Scientist: The target is bis(5'-nucleosyl)-tetraphosphatase [asymmetrical]: MDKSCGVVLFNSGKVLLLRHSSISSRGGGHWDFPKGHIDDGETEIQTALRELVEETGIEQVKVVDGFRDTIIYTFSGGQEQIGKEVVFFLATTKESKVTLSHEHIDYSWLDFDSAFSRLTYDNARQVLRNAIEFYVNV

The starting antibody Fv, numbered sequentially along each chain, is: VH: QVQLVQSGAEVKKPGASVKVSCKAFGYNFTNFDIHWVRQAPGQGLEWVGWIDPEYDETNYAQKFQGRVTMTRDTSISTAYMELSRLRSDDTAVYYCARSPIFAFILNIWGQGTMVTVSS VL: DIQMTQSPSSVSASVGDRVTIACRASESGPNPLNWYQQRPGKAPQLLIYATSLLRSGVPSRFSGSGSGTDFTLTINSLQPEDFATYYCQQYSDDLVTFGGGTKLEIK

Computed backbone of the complex, before any changes:
């Protein structure tokens, strides 16, 4: 099982989406939340925050306790199907400046309706909906 | 249970100050902004300002700039609003309300504190 | 500063009616609009956030819509407990603005 961790990151009622580079990722050009592969010895939240810094330069965040959502799917890894798990946490920041890594070609801070439309995959849309509903109702 | 509990009613003379408290229960106080909103008798809602309790950062409506101070004590999960140089048209119910950080969605409200300013 | 204009300022309706309340912003902003319900003698309560999303526990007869400068709150099949004042709210540049309110009275 391949595993990644990421964050649904809010600033001023907007969520941060990144656009993947075709050079650095399968399905290049898709829009998603900041996320990346878990390293040996890391917790899920350590991975999510490290990947956020690496991909965006955003360091000062506040994690919203109690939200953890998971996407599970499969993809082709050459001659076999590979299971993928992505764990998302919810966080906020006051930092709006994004410094992209080479893995991404664009970013946008989007209101919820625009982010919902911009996201490429339905399971990410469900994560966004779950995150907003959790934060408003917790 | 998540709730905000405010201090009791106040009667003040013109020119005095009032400090209203708002104690948070049932959640991590620094994970949410606290907004203050007032409502004069028979009138609509008027936003006063917000405070980010972790960083002690504030933003006030221009009408109150120079007269309002919002503070907090994170050790007791309590936000405060102080309004100085009170006038009769400051008579209102003052609400605190909680919002997800920078979302401006006032999802939990205190019960309100009546402040009466009369000579 | 953004200004919010609600209309009508009051409306009388019967149980079972469909009621629509309008909220207009003075300028088009990127930010979604929220709706609050205030029953007499009570604090306001969040009803709808992000223009169209219902707060948990809000009946499905409530709906919100709109974009740009024009937003609406609709109550389908009005119930006696819906007697209240309704406020829209938006923000711009970290400043919050409420509409003037719409008082809904049951005939």
């Amino acid at each position: 099982m391949d595993k990644s961790c990421g964050v649904v990151l809010f600033n001023s009622g907007k969520v941060l989406l990144l656009r993947h580079s075709s050079i650095s990722s399968r399905g290049g050009g898709h829009w998603d939340f900041p996320k990346g592969h878990i390293d040996d010895g890391e917790t899920e939240i350590q991975t999510a925050l490290r990947e956020l810094v690496e991909e965006t330069g955003i360091e000062q965040v506040k994690v919203v306790d109690g939200f953890r959502d998971t996407i599970i799917y499969t993809f082709s890894g050459g001659q076999e199907q590979i299971g993928k798990e992505v764990v998302f946490f919810l966080a906020t920041t006051k930092e709006s400046k994004v410094t992209l890594s080479h893995e991404h070609i664009d970013y946008s801070w989007l209101d919820f309706d625009s982010a919902f439309s911009r996201l490429t995959y339905d399971n990410a849309r469900q994560v966004l909906r779950n995150a907003i509903e959790f934060y408003v109702n917790v | 249970q998540v709730q905000l509990v405010q201090s009791g009613a106040e009667v003040k003379k013109p020119g005095a100050s009032v400090k209203v408290s708002c104690k948070a229960f049932g959640y991590n106080f620094t994970n949410f902004d606290i907004h203050w909103v007032r409502q004069a008798p028979g009138q609509g809602l008027e936003w006063v300002g917000w405070i980010d309790p972790e960083y002690d950062e504030t933003n006030y409506a221009q009408k109150f700039q120079g007269r309002v101070t919002m503070t907090r004590d994170t050790s007791i999960s309590t936000a405060y609003m102080e309004l100085s140089r009170l006038r009769s048209d400051d008579t209102a119910v003052y609400y605190c309300a909680r919002s997800p950080i920078f979302a401006f969605i006032l999802n939990i409200w205190g019960q309100g504190t009546m402040v009466t300013v009369s000579s | 500063d953004i200004q919010m204009t609600q209309s009508p300022s009051s409306v009388s309706a019967s149980v079972g009616d469909r009621v629509t309340i309008a909220c207009r912003a003075s300028e088009s902003g990127p930010n979604p609009l929220n709706w609050y319900q205030q029953r007499p003698g009570k604090a306001p309560q969040l009803l709808i956030y992000a223009t169209s999303l219902l707060r948990s526990g809000v009946p499905s007869r409530f709906s919100g819509s709109g974009s740009g400068t024009d937003f609406t709150l609709t109550i389908n099949s009005l119930q006696p407990e819906d007697f209240a004042t309704y406020y829209c709210q938006q923000y711009s540049d970290d400043l919050v603005t409420f509409g003037g309110g719409t008082k809904l009275e049951i005939k």

Colleague: All structures and outcomes here are computed predictions about the interface, not measurements.

Scientist: What does heavy-chain E57->L + light-chain Y49->H do?

Colleague: It is expected to hurt. In the starting template, heavy-chain E57 forms a salt bridge with target K94, and light-chain framework residue Y49 rests against target V136. The variant cannot be placed reliably, and neither replacement can be blamed alone.

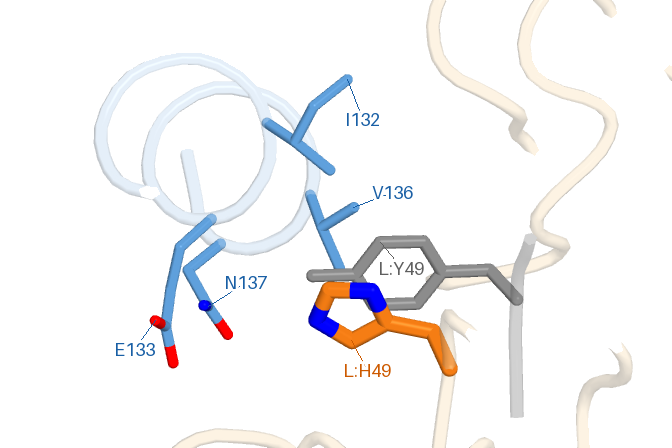
Light-chain Y49->H near target V136 and N137, with the old side chain gray, the new one orange and target residues blue. The close-ups each come from a single predicted structure, whose polar contacts are dashed; the text follows the consensus of the predictions, so the two can differ.

Scientist: And heavy-chain F32->A + light-chain Y49->R?

Colleague: That comes out behind in the prediction, with an uncertain pose. Heavy-chain F32, in CDR-H1, normally covers target Y135 and V138. Shrinking it while putting a charge beside target V136 probably suits this nonpolar patch poorly.

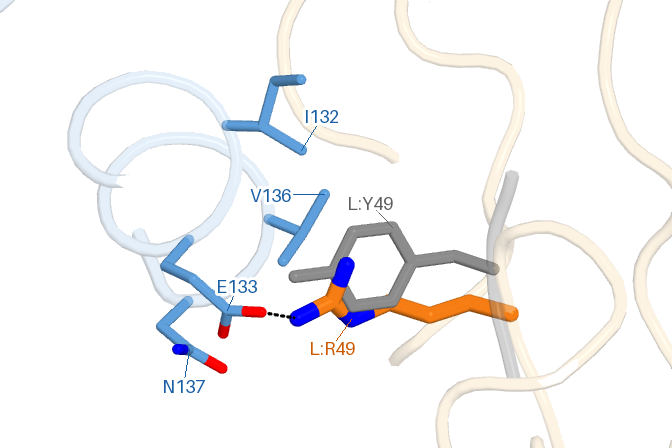
Light-chain Y49->R near target V136 and N137.

Scientist: What about heavy-chain I105->L + light-chain Y91->L?

Colleague: It is a poorer predicted binder. In the template, heavy-chain I105 touches target V136, and light-chain Y91 hydrogen-bonds to the backbone of target S12. Leucine's side chain cannot make that bond, though no dependable pose confirms the cause.

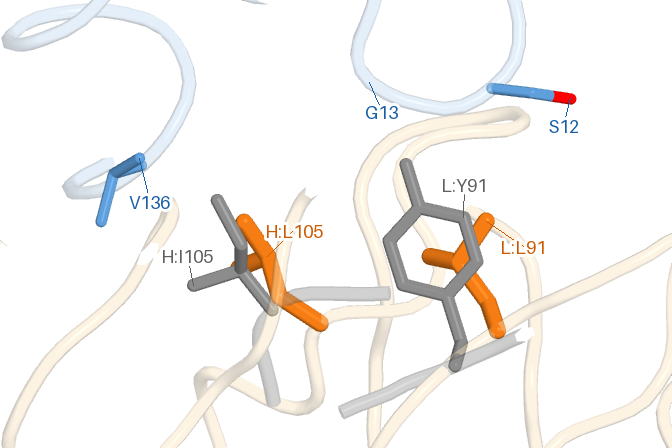
Light-chain Y91->L + heavy-chain I105->L with target S12, G13 and V136.

Scientist: How does heavy-chain A103->S + light-chain R55->T fare?

Colleague: The pair is predicted to impair binding. Heavy-chain A103 only grazes target G13, as light-chain R55 does target V136 and N137. Such faint contacts don't explain the result, and the variant's placement is unclear.

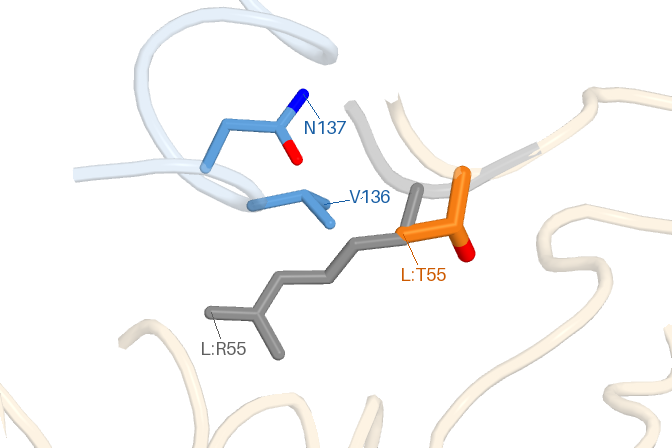
Light-chain R55->T beside target V136 and N137.

Scientist: What happens with light-chain P32->Y, in CDR-L1?

Colleague: It is expected to help, and joins the template. The proline just brushes target D111, and the tyrosine has no consistent target contact here, so the contacts leave the gain unexplained.

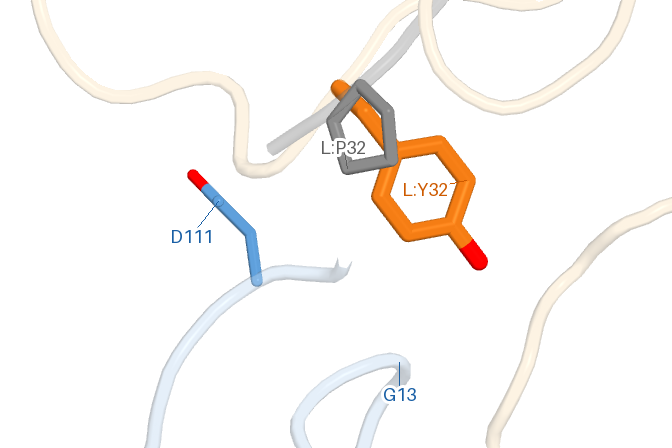
Light-chain P32->Y near target G13 and D111.

Scientist: And heavy-chain R98->F + I101->M, in CDR-H3?

Colleague: That falls far behind in the prediction, without a trustworthy pose. Heavy-chain R98 normally hydrogen-bonds to the backbone of target V138, which a phenyl ring cannot do. Heavy-chain I101 leans on target T92 and bonds through its backbone to target Y135. Either replacement could be responsible.

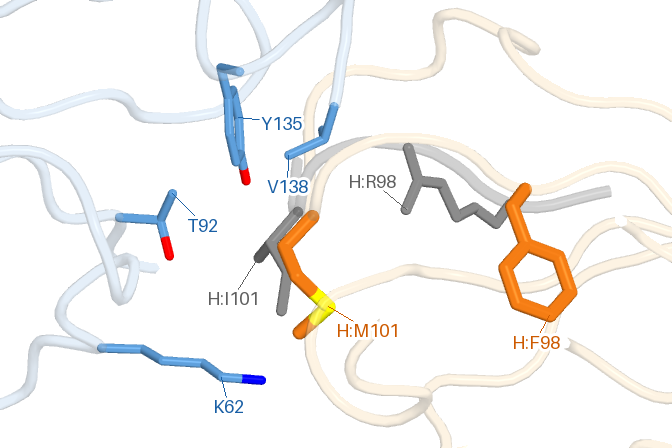
Heavy-chain I101->M + R98->F with target T92, Y135 and V138.

Scientist: What does heavy-chain F102->S do?

Colleague: Predicted binding is about unchanged, so the template keeps phenylalanine. Serine gives up the ring's packing against target N11, T92, T93 and K94, but keeps the backbone-to-backbone hydrogen bond with target G13 and adds one with S12. Backbone pairing may offset the lost packing.

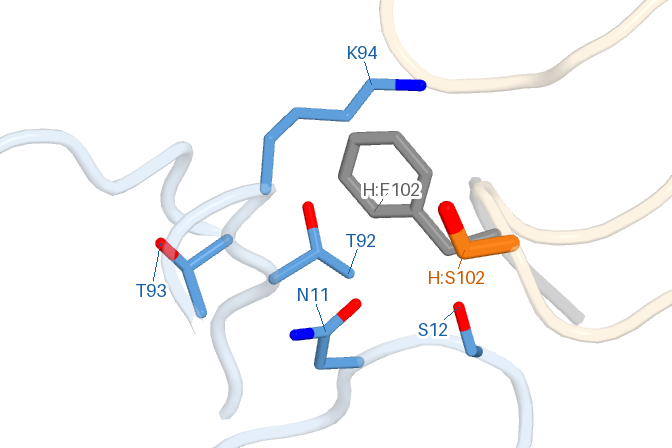
Heavy-chain F102->S among target N11, S12, T92, T93 and K94.

Scientist: How about heavy-chain E54->Y + I101->G?

Colleague: This is a far better predicted binder and becomes the template. Heavy-chain Y54 still lies against target K62, whose salt bridge passes from heavy-chain E54 to D52. Heavy-chain G101 loses target T92 but keeps the backbone bond to Y135, while heavy-chain F102 gains packing against target F112 and V136. Glycine may let the loop settle that ring among hydrophobic neighbours, but the trial isolates neither replacement.

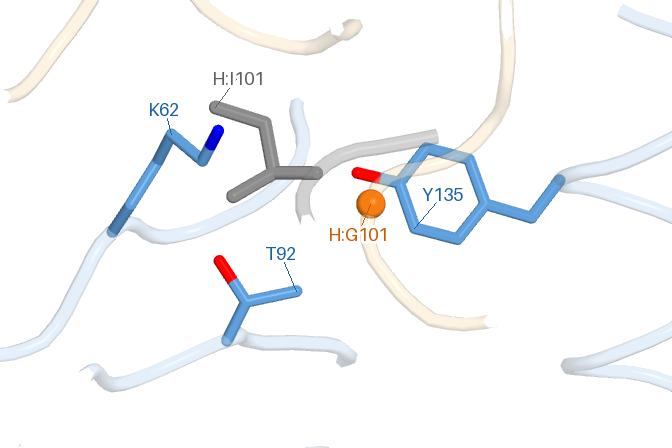
Heavy-chain I101->G with target K62, T92 and Y135.

Scientist: And light-chain Y91->R, in CDR-L3?

Colleague: It is expected to hurt. Arginine touches target S12 but loses tyrosine's hydrogen bond to that backbone. Heavy-chain F102 rearranges its contacts, heavy-chain F32 leaves target V138, and heavy-chain D52 loses its salt bridge to target K94. The tyrosine probably helps position the wider interface.

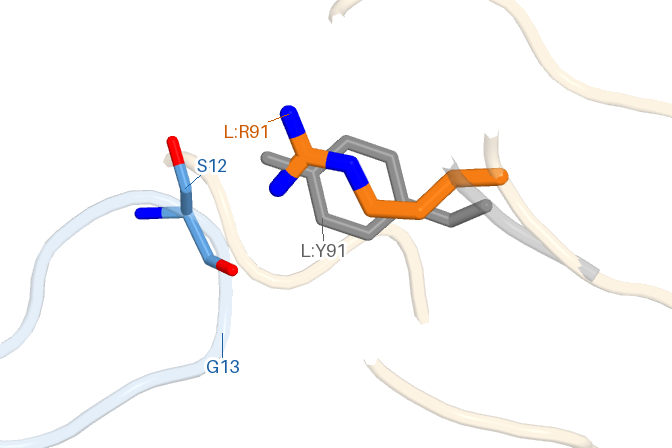
Light-chain Y91->R near target S12 and G13, with the old binder superimposed on the new pose.

Scientist: What comes of heavy-chain P100->L?

Colleague: It is predicted to impair binding greatly. Leucine contacts target Y135 and V136, as proline does. However, heavy-chain N31 loses its backbone bond to target Y135, and heavy-chain F102 and I105 come away from target V136. New contacts with target K94 and G13 apparently cannot compensate.

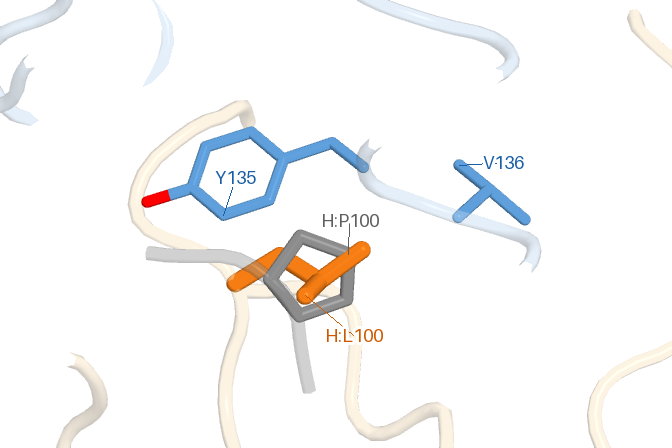
Heavy-chain P100->L beside target Y135 and V136.

Scientist: And heavy-chain P100->N?

Colleague: That is also a much poorer predicted binder. Asparagine touches target Y135 and hydrogen-bonds to its backbone, but leaves V136. Heavy-chain N31 again loses its bond, and heavy-chain F102 loses its target G13 bond and V136 packing. With both a nonpolar and a polar substitute disturbing the neighbours, proline's rigidity probably holds CDR-H3 in shape.

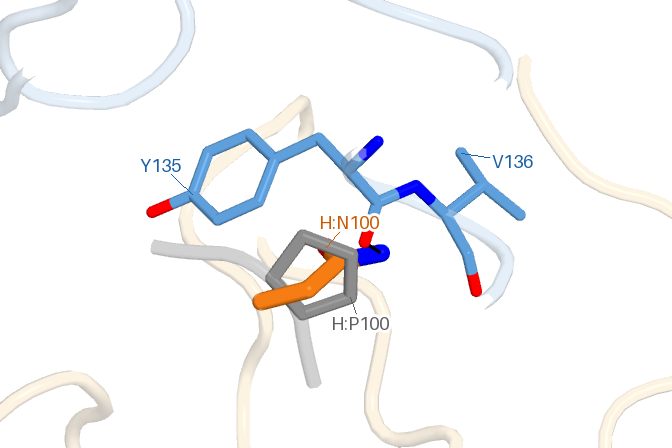
Heavy-chain P100->N beside target Y135 and V136.

Scientist: What about heavy-chain Y55->F, in CDR-H2?

Colleague: It comes out ahead in the prediction and is carried forward. Tyrosine contacts target K94, whereas phenylalanine also reaches target V61 and K62. Without the hydroxyl, the ring may fit more closely against the valine and the lysines' hydrocarbon stems.

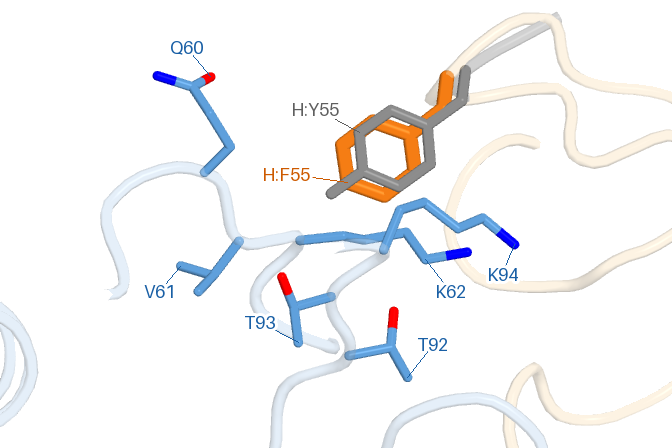
Heavy-chain Y55->F among target V61, K62 and K94.

Scientist: How does heavy-chain I105->M + N107->I fare?

Colleague: The pair is expected to hurt. Both new side chains touch target V136, but isoleucine cannot reproduce asparagine's hydrogen bond to its backbone. Heavy-chain P100 also loses target V136, and light-chain S56 loses target N137. These losses seem to outweigh new light-chain contacts with target F112 and G13.

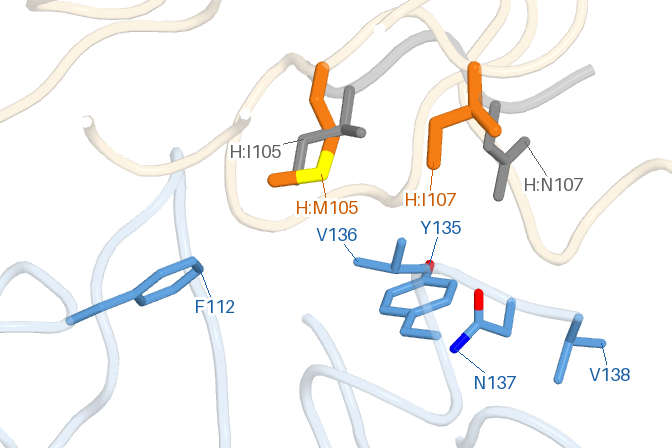
Heavy-chain N107->I + I105->M with target F112, V136 and N137.

Scientist: And heavy-chain W50->M + E57->V?

Colleague: Together they are predicted to improve binding, and both enter the template. Heavy-chain W50 only skims target K94, and methionine makes no lasting target contact. Heavy-chain E57 lies against that lysine without a salt bridge by this stage, and valine keeps the packing. A small nonpolar group may suit the lysine's stem, but the contacts don't settle the cause, and the earlier pair containing leucine here comes out behind.

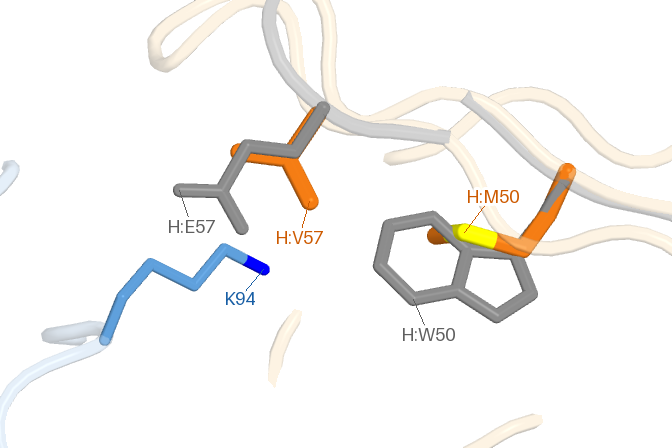
Heavy-chain E57->V + W50->M beside target K94.

Scientist: Which design is best overall?

Colleague: The one carrying heavy-chain W50->M + E54->Y + Y55->F + E57->V + I101->G and light-chain P32->Y. It is a far better predicted binder than the start, with a confidently modelled interface. Here light-chain Y32 does engage the target, touching D111 and hydrogen-bonding to the backbones of G13 and F112.

Its sequence is: VH: QVQLVQSGAEVKKPGASVKVSCKAFGYNFTNFDIHWVRQAPGQGLEWVGMIDPYFDVTNYAQKFQGRVTMTRDTSISTAYMELSRLRSDDTAVYYCARSPGFAFILNIWGQGTMVTVSS VL: DIQMTQSPSSVSASVGDRVTIACRASESGPNYLNWYQQRPGKAPQLLIYATSLLRSGVPSRFSGSGSGTDFTLTINSLQPEDFATYYCQQYSDDLVTFGGGTKLEIK

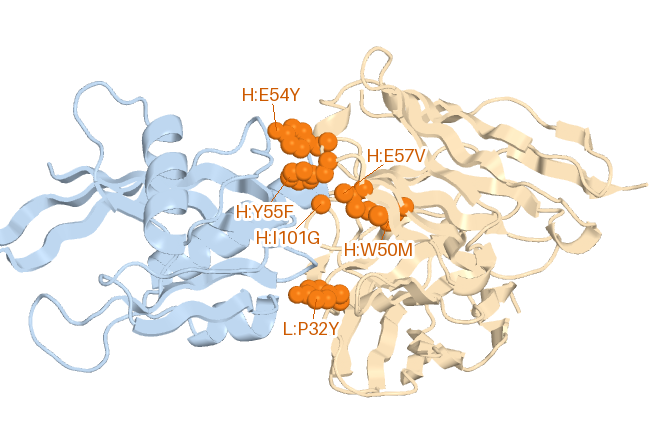
The whole final complex, with the target pale blue, the binder pale orange and side chains that differ from the start as orange spheres.

Scientist: What does this target want from a binder?

Colleague: The predictions favor hydrophobic cover around target Y135 and V136, from heavy-chain F32, P100, F102 and I105 and light-chain Y49. They favor proline at heavy-chain 100, and glycine at 101 together with tyrosine at 54. The heavy-chain F102 ring appears dispensable beside I101, but its removal is untested beside glycine.

Around target K62 and K94, they favor salt bridges from heavy-chain D52, flanked by aromatic and nonpolar side chains, notably phenylalanine at heavy-chain 55. Exposed target backbone calls for hydrogen-bonding partners: heavy-chain R98 and N107, and light-chain Y32 and Y91.

The predictions argue against replacing heavy-chain P100 or light-chain Y91 and, less certainly because those replacements come in pairs, against trading heavy-chain R98 or N107 for purely hydrophobic residues.